# Designing a minibinder against Roseburia YfiN

The target, from the probable diguanylate cyclase YfiN of Roseburia, has the sequence: MDDMTGLYSKNKLLETVEHMEPKERPVAVIYWDINQLKYVNDTFGHLYGDQLIAKIAGSIRAAVTSEETNAYRYGGDEFLMIIPDGTQEIAEDVIEKWRQVMKPIQKNSEIPVSASVGYAVGKYENIMELIEIADQRMYKDKQLRRQ

The starting minibinder, 92 residues long, has the sequence: GEEGGESEEERRRREEEERRRRRLANDFDIAAGLLFYKYSQRVDLSEELIEELEEELNELLDEFASSDPHFDYGYYYSFLQSVLADIRELRQ

Modelled complex:
């Protein structure tokens, strides 16, 4: 468990991935990366950087829709959600819920609160490839937001 | 110096109190965001539903106010009014 966010750690994710059964079970993966964390830390200080992390993590946790769905802090500014039996529609519904939760938070925050997001759908046996694909799609989303 | 300086112990207490307030504000933000989501996806945003949202927002405000004697009622009330305004815009 990650003490700062209350989400599962990367180590817990790797343990979960190792025990995923059955291999052919459908799954969706959603990947987030916090925008402007360095800017917030440099401009407002580390307490505000920590607040940005907490707000993004909390908003992701709020978007969890089932008992078997888990969210993880994958890196310092990266988060992952694994949705057993997830479909494209389910992943898109989770992301839409997350965006709606974020709207008043972004509007009323002292700091820029934003994250880029991507997802992938497939089977348990391909989970590591799905994580990579979701990451790439998140990065493409990040590139578009810079425009 | 004896003037204009904050002791190390005073700084630690101030920073810890600030972290506590920020955590409380974050918890409030998330709860309010969930309420916004709940009502924003409704197709038929009647006055009755907006009144239900307002009641839930006021209950949220009261819950957090009772958990913290230093609760900034004015700030959070303004936040809730912003949520209500946004929901009313969706109806139009």
């Amino acid at each position: 468990m990650d003490d700062m966010t209350g989400l599962y750690s990367k180590n817990k994710l790797l343990e979960t991935v190792e025990h995923m059964e059955p291999k052919e079970r459908p799954v969706a993966v959603i990947y987030w990366d916090i925008n402007q964390l360095k800017y917030v830390n440099d401009t407002f200080g580390h307490l505000y950087g920590d607040q940005l992390i907490a707000k993004i993590a909390g908003s992701i946790r709020a978007a969890v829709t089932s008992e078997e769905t888990n969210a993880y802090r994958y890196g310092g500014d990266e988060f992952l959600m694994i949705i057993p039996d997830g479909t494209q529609e389910i992943a898109e519904d989770v992301i839409e819920k997350w965006r709606q939760v974020m709207k008043p938070i972004q509007k009323n925050s002292e700091i820029p609160v934003s994250a880029s997001v991507g997802y992938a759908v497939g089977k348990y046996e391909n989970i590591m490839e799905l994580i990579e694909i979701a990451d790439q799609r998140m990065y493409k989303d990040k590139q578009l937001r810079r425009q | 110096g004896e003037e204009g300086g904050e002791s190390e112990e005073e700084r630690r207490r101030r920073e810890e109190e600030e972290r506590r307030r920020r955590r409380l504000a974050n918890d409030f933000d998330i709860a309010a965001g969930l309420l916004f989501y709940k009502y924003s996806q409704r197709v038929d945003l009647s006055e009755e539903l907006i009144e239900e949202l307002e009641e839930e927002l006021n209950e949220l405000l009261d819950e957090f106010a009772s958990s913290d004697p230093h609760f900034d009622y004015g700030y959070y009330y303004s936040f809730l009014q912003s949520v209500l305004a946004d929901i009313r815009e969706l109806r139009q």

The site covers two helical stretches of the target, Leu47 to Ala62 and Lys97 to Asn108, where small and nonpolar residues lie among lysines and amide side chains. The binder meets them with its helices 1 and 3. All structures and outcomes here are computed, and none is measured.

Each trial alters the best binder so far, called the parent sequence. A swap is carried forward only where stated.

Trial 1. The swap S40L replaces a helix 1 serine that just grazes target Gln100. It is predicted to destabilize the complex greatly. No reliable binding pose emerges, so the cause is uncertain, but leucine may be too bulky or too nonpolar for this position.

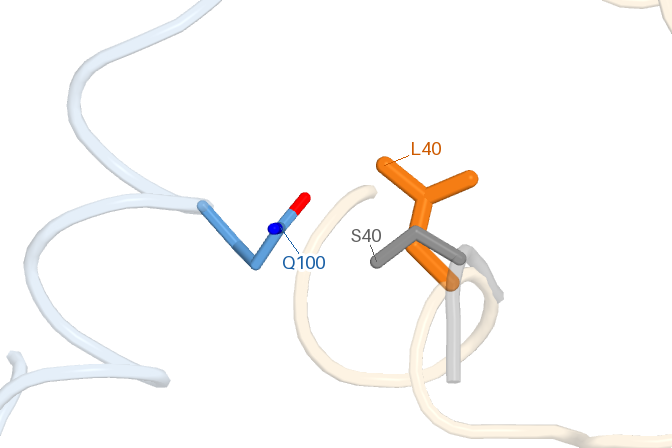
S40L overlaid on the parent pose near target Gln100, with the old side chain gray, the new one orange and the target blue. In every panel, a dashed line is a polar contact in that particular model; the text counts only contacts that most of the models share.

Trial 2. The binder is changed by E18L, at a helix 1 glutamate with no lasting target contact. Enhanced binding is predicted, and the swap enters the parent sequence. Leu18 has no lasting contact either, although binder Ser82 gains a hydrogen bond to target Lys107. Leucine may favor the helix, but local contacts do not explain the gain.

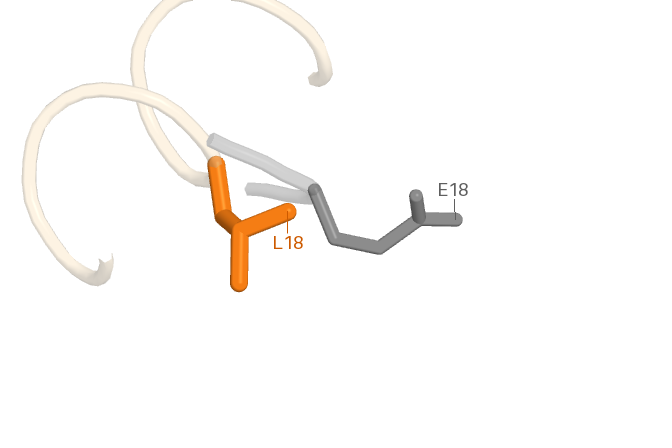
E18L, with no target residue near enough to draw.

Trial 3. The swap D86A is made in helix 3, where Asp86 forms a salt bridge with target Lys107. The computed outcome for binding is a decline. Ala86 scarcely reaches the lysine, and binder Tyr75 and Ser82 lose their hydrogen bonds to the target. New packing elsewhere apparently cannot make up for the missing charge pair.

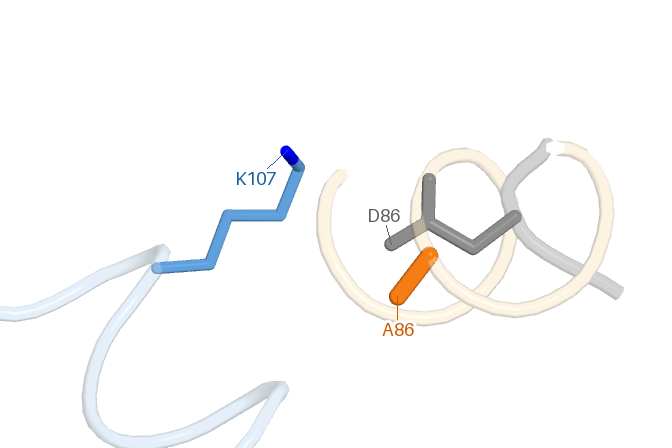
D86A beside target Lys107.

Trial 4. The swap I30N alters a helix 1 isoleucine that rests against target Gly58 and Ser59. Afterward, the binder is expected to bind more loosely. It adopts a different pose, in which Asn30 has no consistent partner. Glycine leaves the target's helical backbone exposed, and a nonpolar side chain probably covers that surface better than an amide.

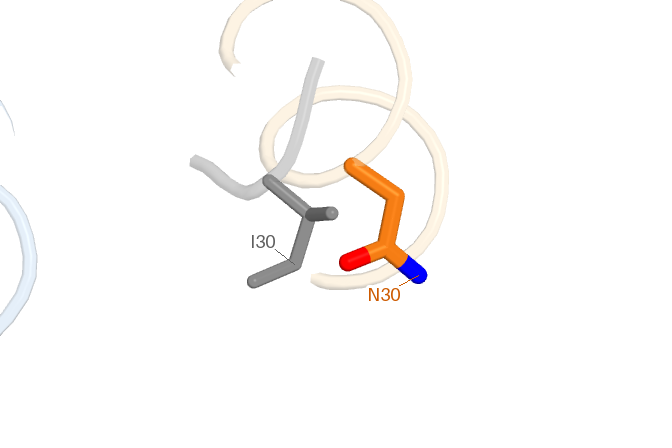
I30N, with the parent binder overlaid on the new pose and no target residue near enough to draw.

Trial 5. The swap D86Y puts tyrosine in place of the aspartate paired with target Lys107. Modelled affinity falls far below that of the parent sequence. Tyr86 lies against target Lys103 and hydrogen bonds to it, but the salt bridge is gone. Since small and large neutral replacements both fare worse, the negative charge probably matters.

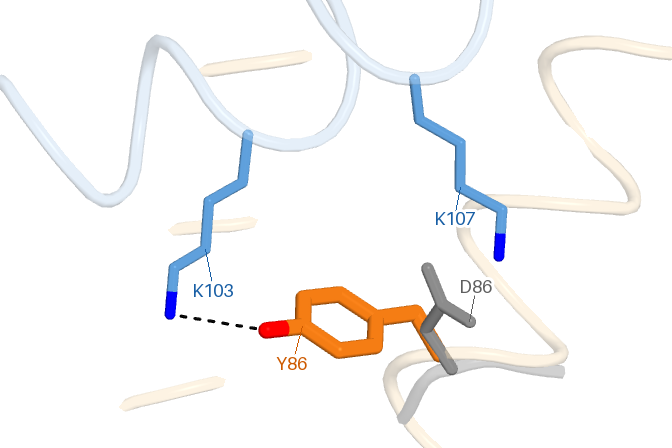
D86Y with target Lys103 and Lys107.

Trial 6. The swaps F79H and S82G alter helix 3, where Phe79 contacts target Pro104 and Asn108, and Ser82 hydrogen bonds to target Lys107. The complex is predicted to form much less readily. His79 keeps only the Asn108 contact, and Gly82 merely brushes that residue. Lost cover over the proline, the missing hydrogen bond and glycine's flexibility could all contribute.

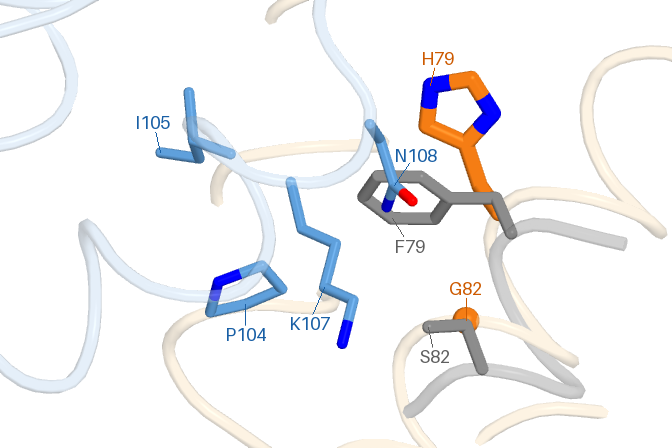
F79H and S82G with target Pro104, Ile105, Lys107 and Asn108.

Trial 7. The swap S40F places an aromatic ring where serine lightly touches target Gln100. In the model, it strongly destabilizes the complex. As with leucine, no dependable pose is found, suggesting that large hydrophobic side chains do not suit position 40.

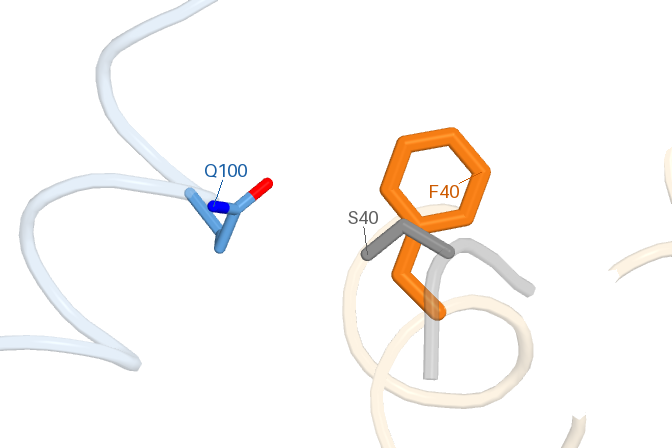
S40F overlaid on the parent pose near target Gln100.

Trial 8. The binder is changed by I30T, at the isoleucine covering target Gly58 and Ser59. Severe impairment of binding is predicted, and the binder cannot be placed with confidence. Threonine keeps isoleucine's branching but is shorter and polar. Together with I30N, this points to a need for nonpolar bulk.

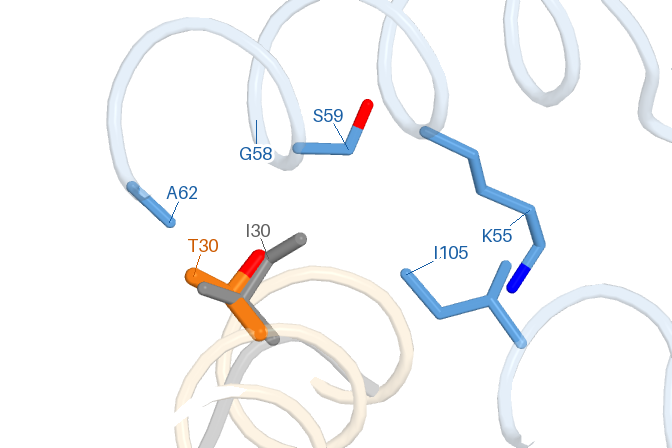
I30T with target Lys55, Gly58, Ser59, Ala62 and Ile105.

Trial 9. The swap N26D is made in helix 1, where Asn26 sits against target Ala54. The predicted outcome is a decline in binding. Asp26 forms a salt bridge with target Lys55, while binder Asp29 loses its own, and binder Ile30 and Leu34 leave target Ser59 and Ala62, respectively. The neighboring carboxylates may compete for one lysine and disturb the packing nearby.

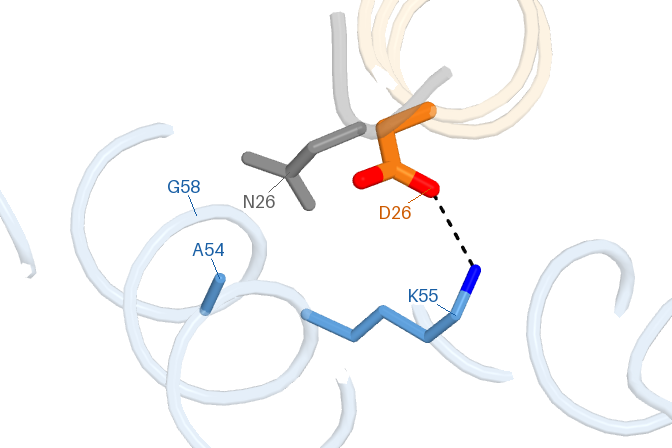
N26D with target Ala54, Lys55 and Gly58.

Trial 10. The swap G33S adds a side chain where helix 1 skims target Gln100, Val101 and Pro104. After this change, looser binding is expected. Ser33 hydrogen bonds to the backbone of target Val101 and presses against Val101, Pro104 and Ile105, but binder Leu34 loses its contact with Val101. Even a small side chain may crowd helices that glycine lets approach closely, so added contacts need not help.

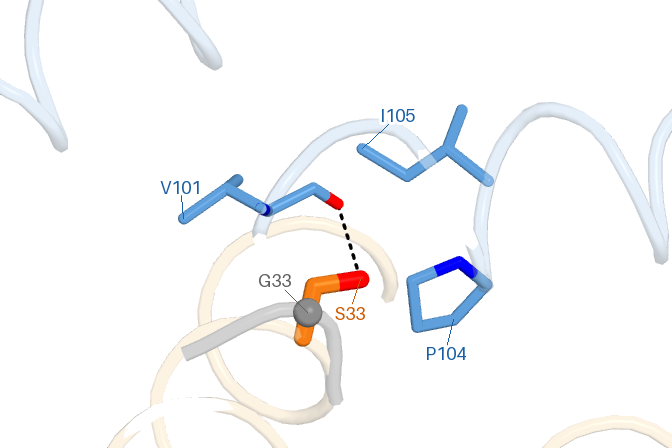
G33S with target Val101, Pro104 and Ile105.

Trial 11. The swap Y75L replaces a helix 3 tyrosine that hydrogen bonds to the backbone of target Asn108. Computed affinity declines relative to the parent sequence. Leu75 makes no persistent target contact, plausibly because it lacks both the reach and the hydroxyl of tyrosine.

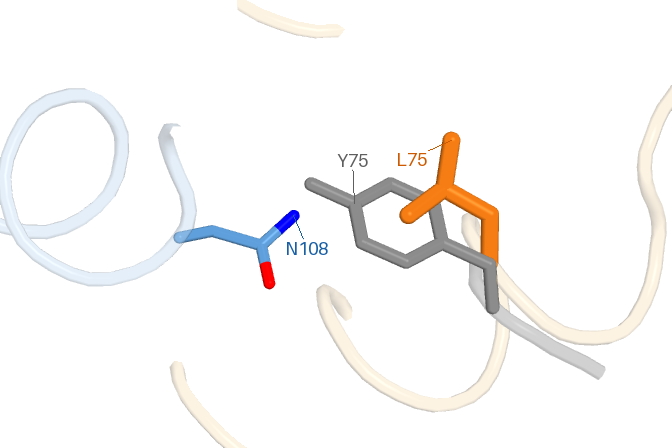
Y75L beside target Asn108.

Trial 12. The swap D29E lengthens a helix 1 side chain that forms a salt bridge with target Lys55 and touches target Ile105. The complex is predicted to form more readily, and D29E joins E18L in the parent sequence. Glu29 keeps both interactions. Binder Phe79 now reaches target Ile105, binder Val83 meets target Pro104, and binder Ser82 moves its hydrogen bond from target Lys107 to Asn108. The extra methylene may let helix 3 settle more snugly, even though binder Tyr75 loses its hydrogen bond.

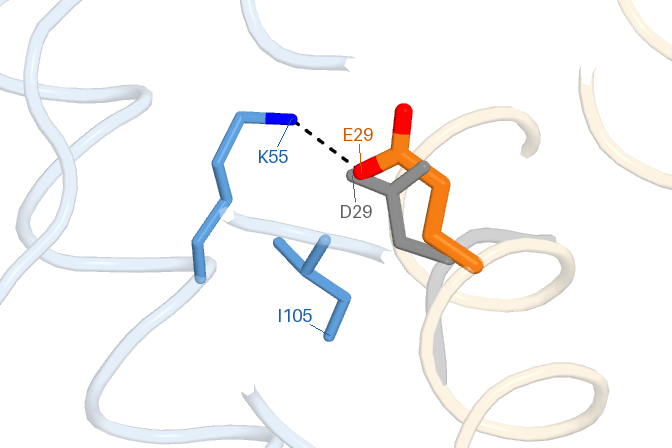
D29E with target Lys55 and Ile105.

Trial 13. The swaps L34D and F36P alter helix 1, where Leu34 contacts target Ala62 and Val101, and Phe36 lies across target Gln100, Lys103 and Pro104. Together they are predicted to destabilize the complex severely, and no credible pose remains. Aspartate would bring charge to a nonpolar patch and proline could break the helix, so either may be responsible.

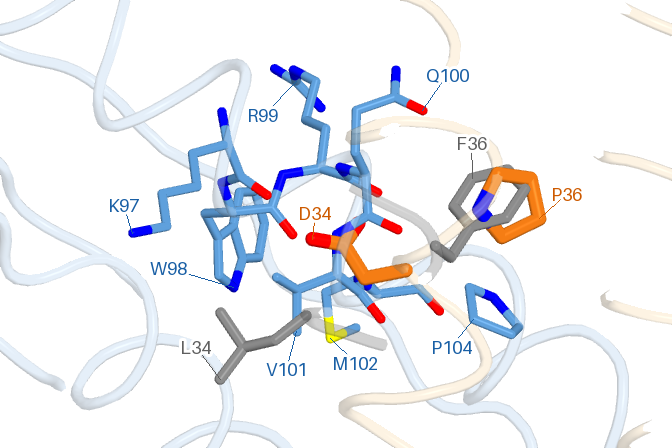
L34D and F36P overlaid on the parent pose, with target residues including Lys97, Gln100, Val101 and Pro104.

Trial 14. The binder is changed by F79Y and V83A in helix 3. Phe79 covers target Pro104, Ile105 and Asn108, and Val83 adjoins the same proline. A large impairment of binding follows in the model. Tyr79 retains the ring's partners, but Ala83 hardly reaches the proline, and binder Phe36 loses target Gln100 and Lys103. Thinner packing around Pro104 is a possible cause, though the added hydroxyl cannot be excluded.

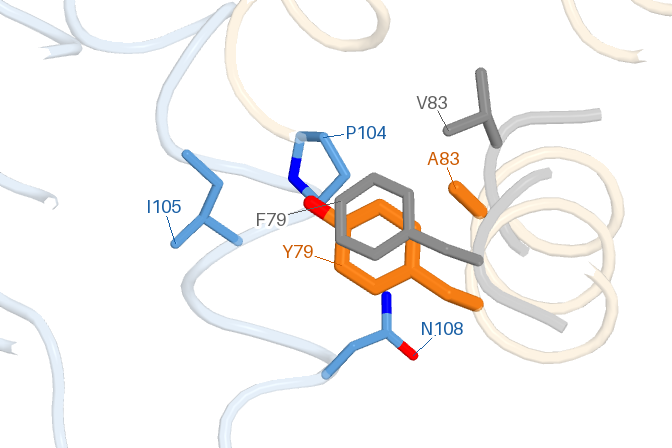
F79Y and V83A with target Pro104, Ile105 and Asn108.

Trial 15. The swaps E29Y and F79S are made together. Glu29 pairs with target Lys55 and touches Ile105, while Phe79 rests on target Pro104, Ile105 and Asn108. The predicted outcome is a steep decline in binding, with no trustworthy pose. Removing a charge pair and an aromatic contact probably undermines both helices' hold, but the effects cannot be separated.

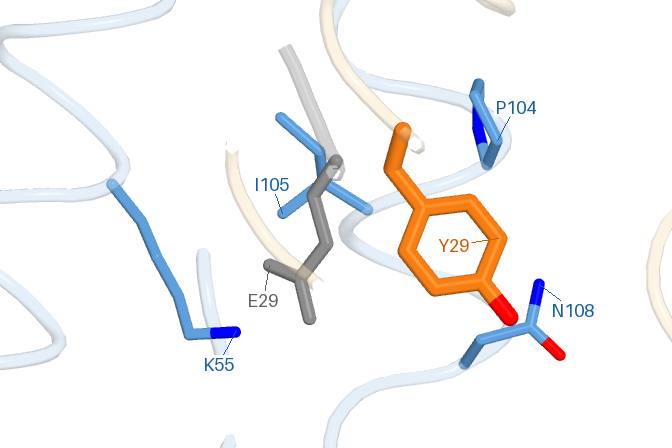
E29Y with target Lys55, Pro104, Ile105 and Asn108.

Trial 16. The swaps F36Q and Y37E replace adjacent helix 1 rings, Phe36 on target Gln100, Lys103 and Pro104, and Tyr37 on target Lys97 and Gln100. Afterward, the binder is expected to bind far more loosely, and its placement is unresolved. Glutamate might seem suited to a nearby lysine, but the broad ring surfaces probably offer packing that flexible polar side chains cannot.

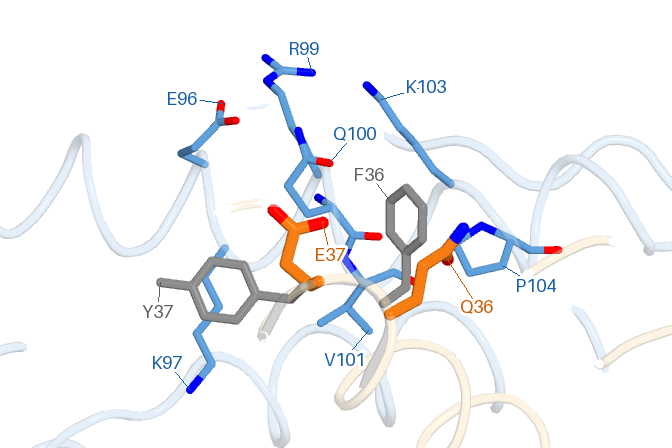
F36Q and Y37E overlaid on the parent pose, with target residues including Lys97, Gln100, Lys103 and Pro104.

Trial 17. The swaps R22H and F36Y alter helix 1, where Arg22 touches target Leu47, and Phe36 spans target Gln100, Lys103 and Pro104. Computed affinity improves, and both enter the parent sequence. Tyr36 preserves the ring's contacts, while His22 settles against target Tyr48 and Gln51. Binder Glu15 and Leu18 now meet target Leu47, and Leu18 also reaches target Tyr48. This longer interface may explain the gain, although neither swap is tested alone.

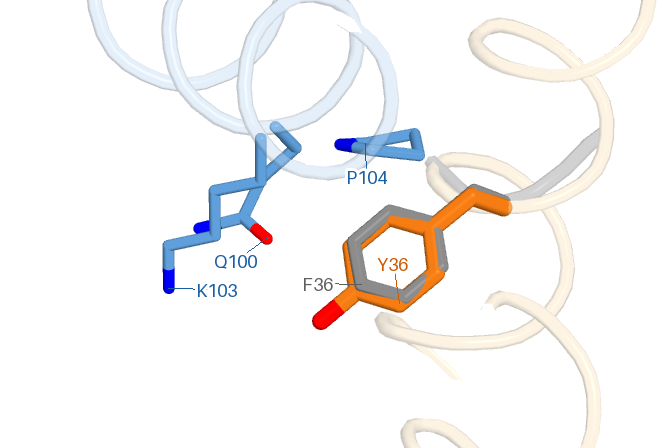
F36Y with target Gln100, Lys103 and Pro104.

Trial 18. The swaps L34F and Y36W enlarge Leu34, which contacts target Ala62 and Val101, and Tyr36, which covers target Gln100, Lys103 and Pro104. The complex is predicted to form about as readily as before, so the parent sequence stands. Phe34 shifts to target Lys97, while Trp36 keeps tyrosine's partners and adds a hydrogen bond to Gln100. Both swaps may be tolerated, or their effects may cancel.

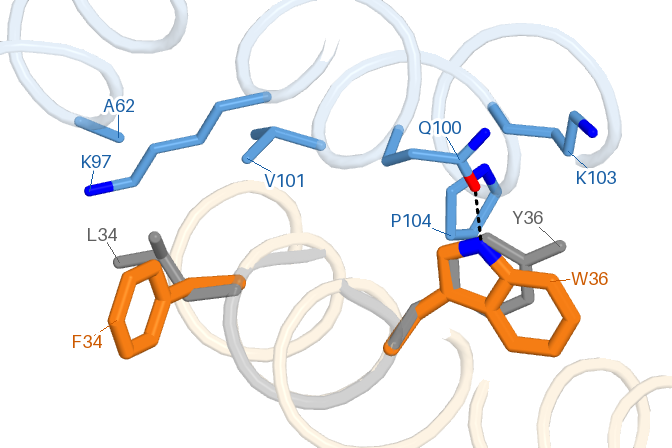
L34F and Y36W with target Ala62, Lys97, Gln100, Val101, Lys103 and Pro104.

The best design carries E18L, R22H, D29E and F36Y. It is predicted to bind far better than the starting design, and its interface is modelled with confidence.

Its sequence is: GEEGGESEEERRRREEELRRRHRLANDFEIAAGLLYYKYSQRVDLSEELIEELEEELNELLDEFASSDPHFDYGYYYSFLQSVLADIRELRQ

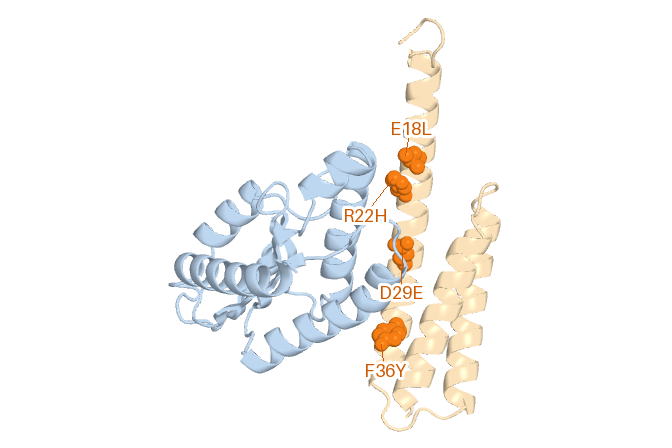
The whole final complex, with the target pale blue, the binder pale orange and side chains that differ from the start as orange spheres.

For this target, the predictions favor a nonpolar and aromatic core flanked by well-placed acids. On binder helix 1, they favor hydrophobic Ile30 over target Gly58 and Ser59, glycine at 33 and, judging from paired swaps, a nonpolar residue at 34 and rings at 36 and 37. On helix 3, paired swaps likewise support Phe79 and Val83 around target Pro104. Tyrosine is preferred to leucine at 75, though its hydrogen bond appears dispensable.

The favored acids are binder Glu29, facing target Lys55, and binder Asp86, facing target Lys107. Binder Leu18 and His22 extend the modelled interface over target Leu47, Tyr48 and Gln51. The predictions argue against polar residues at binder position 30, another acid at 26, large hydrophobic groups at 40, loss of the charge at 86 and, more tentatively, new helix-breaking residues at 36 or 82.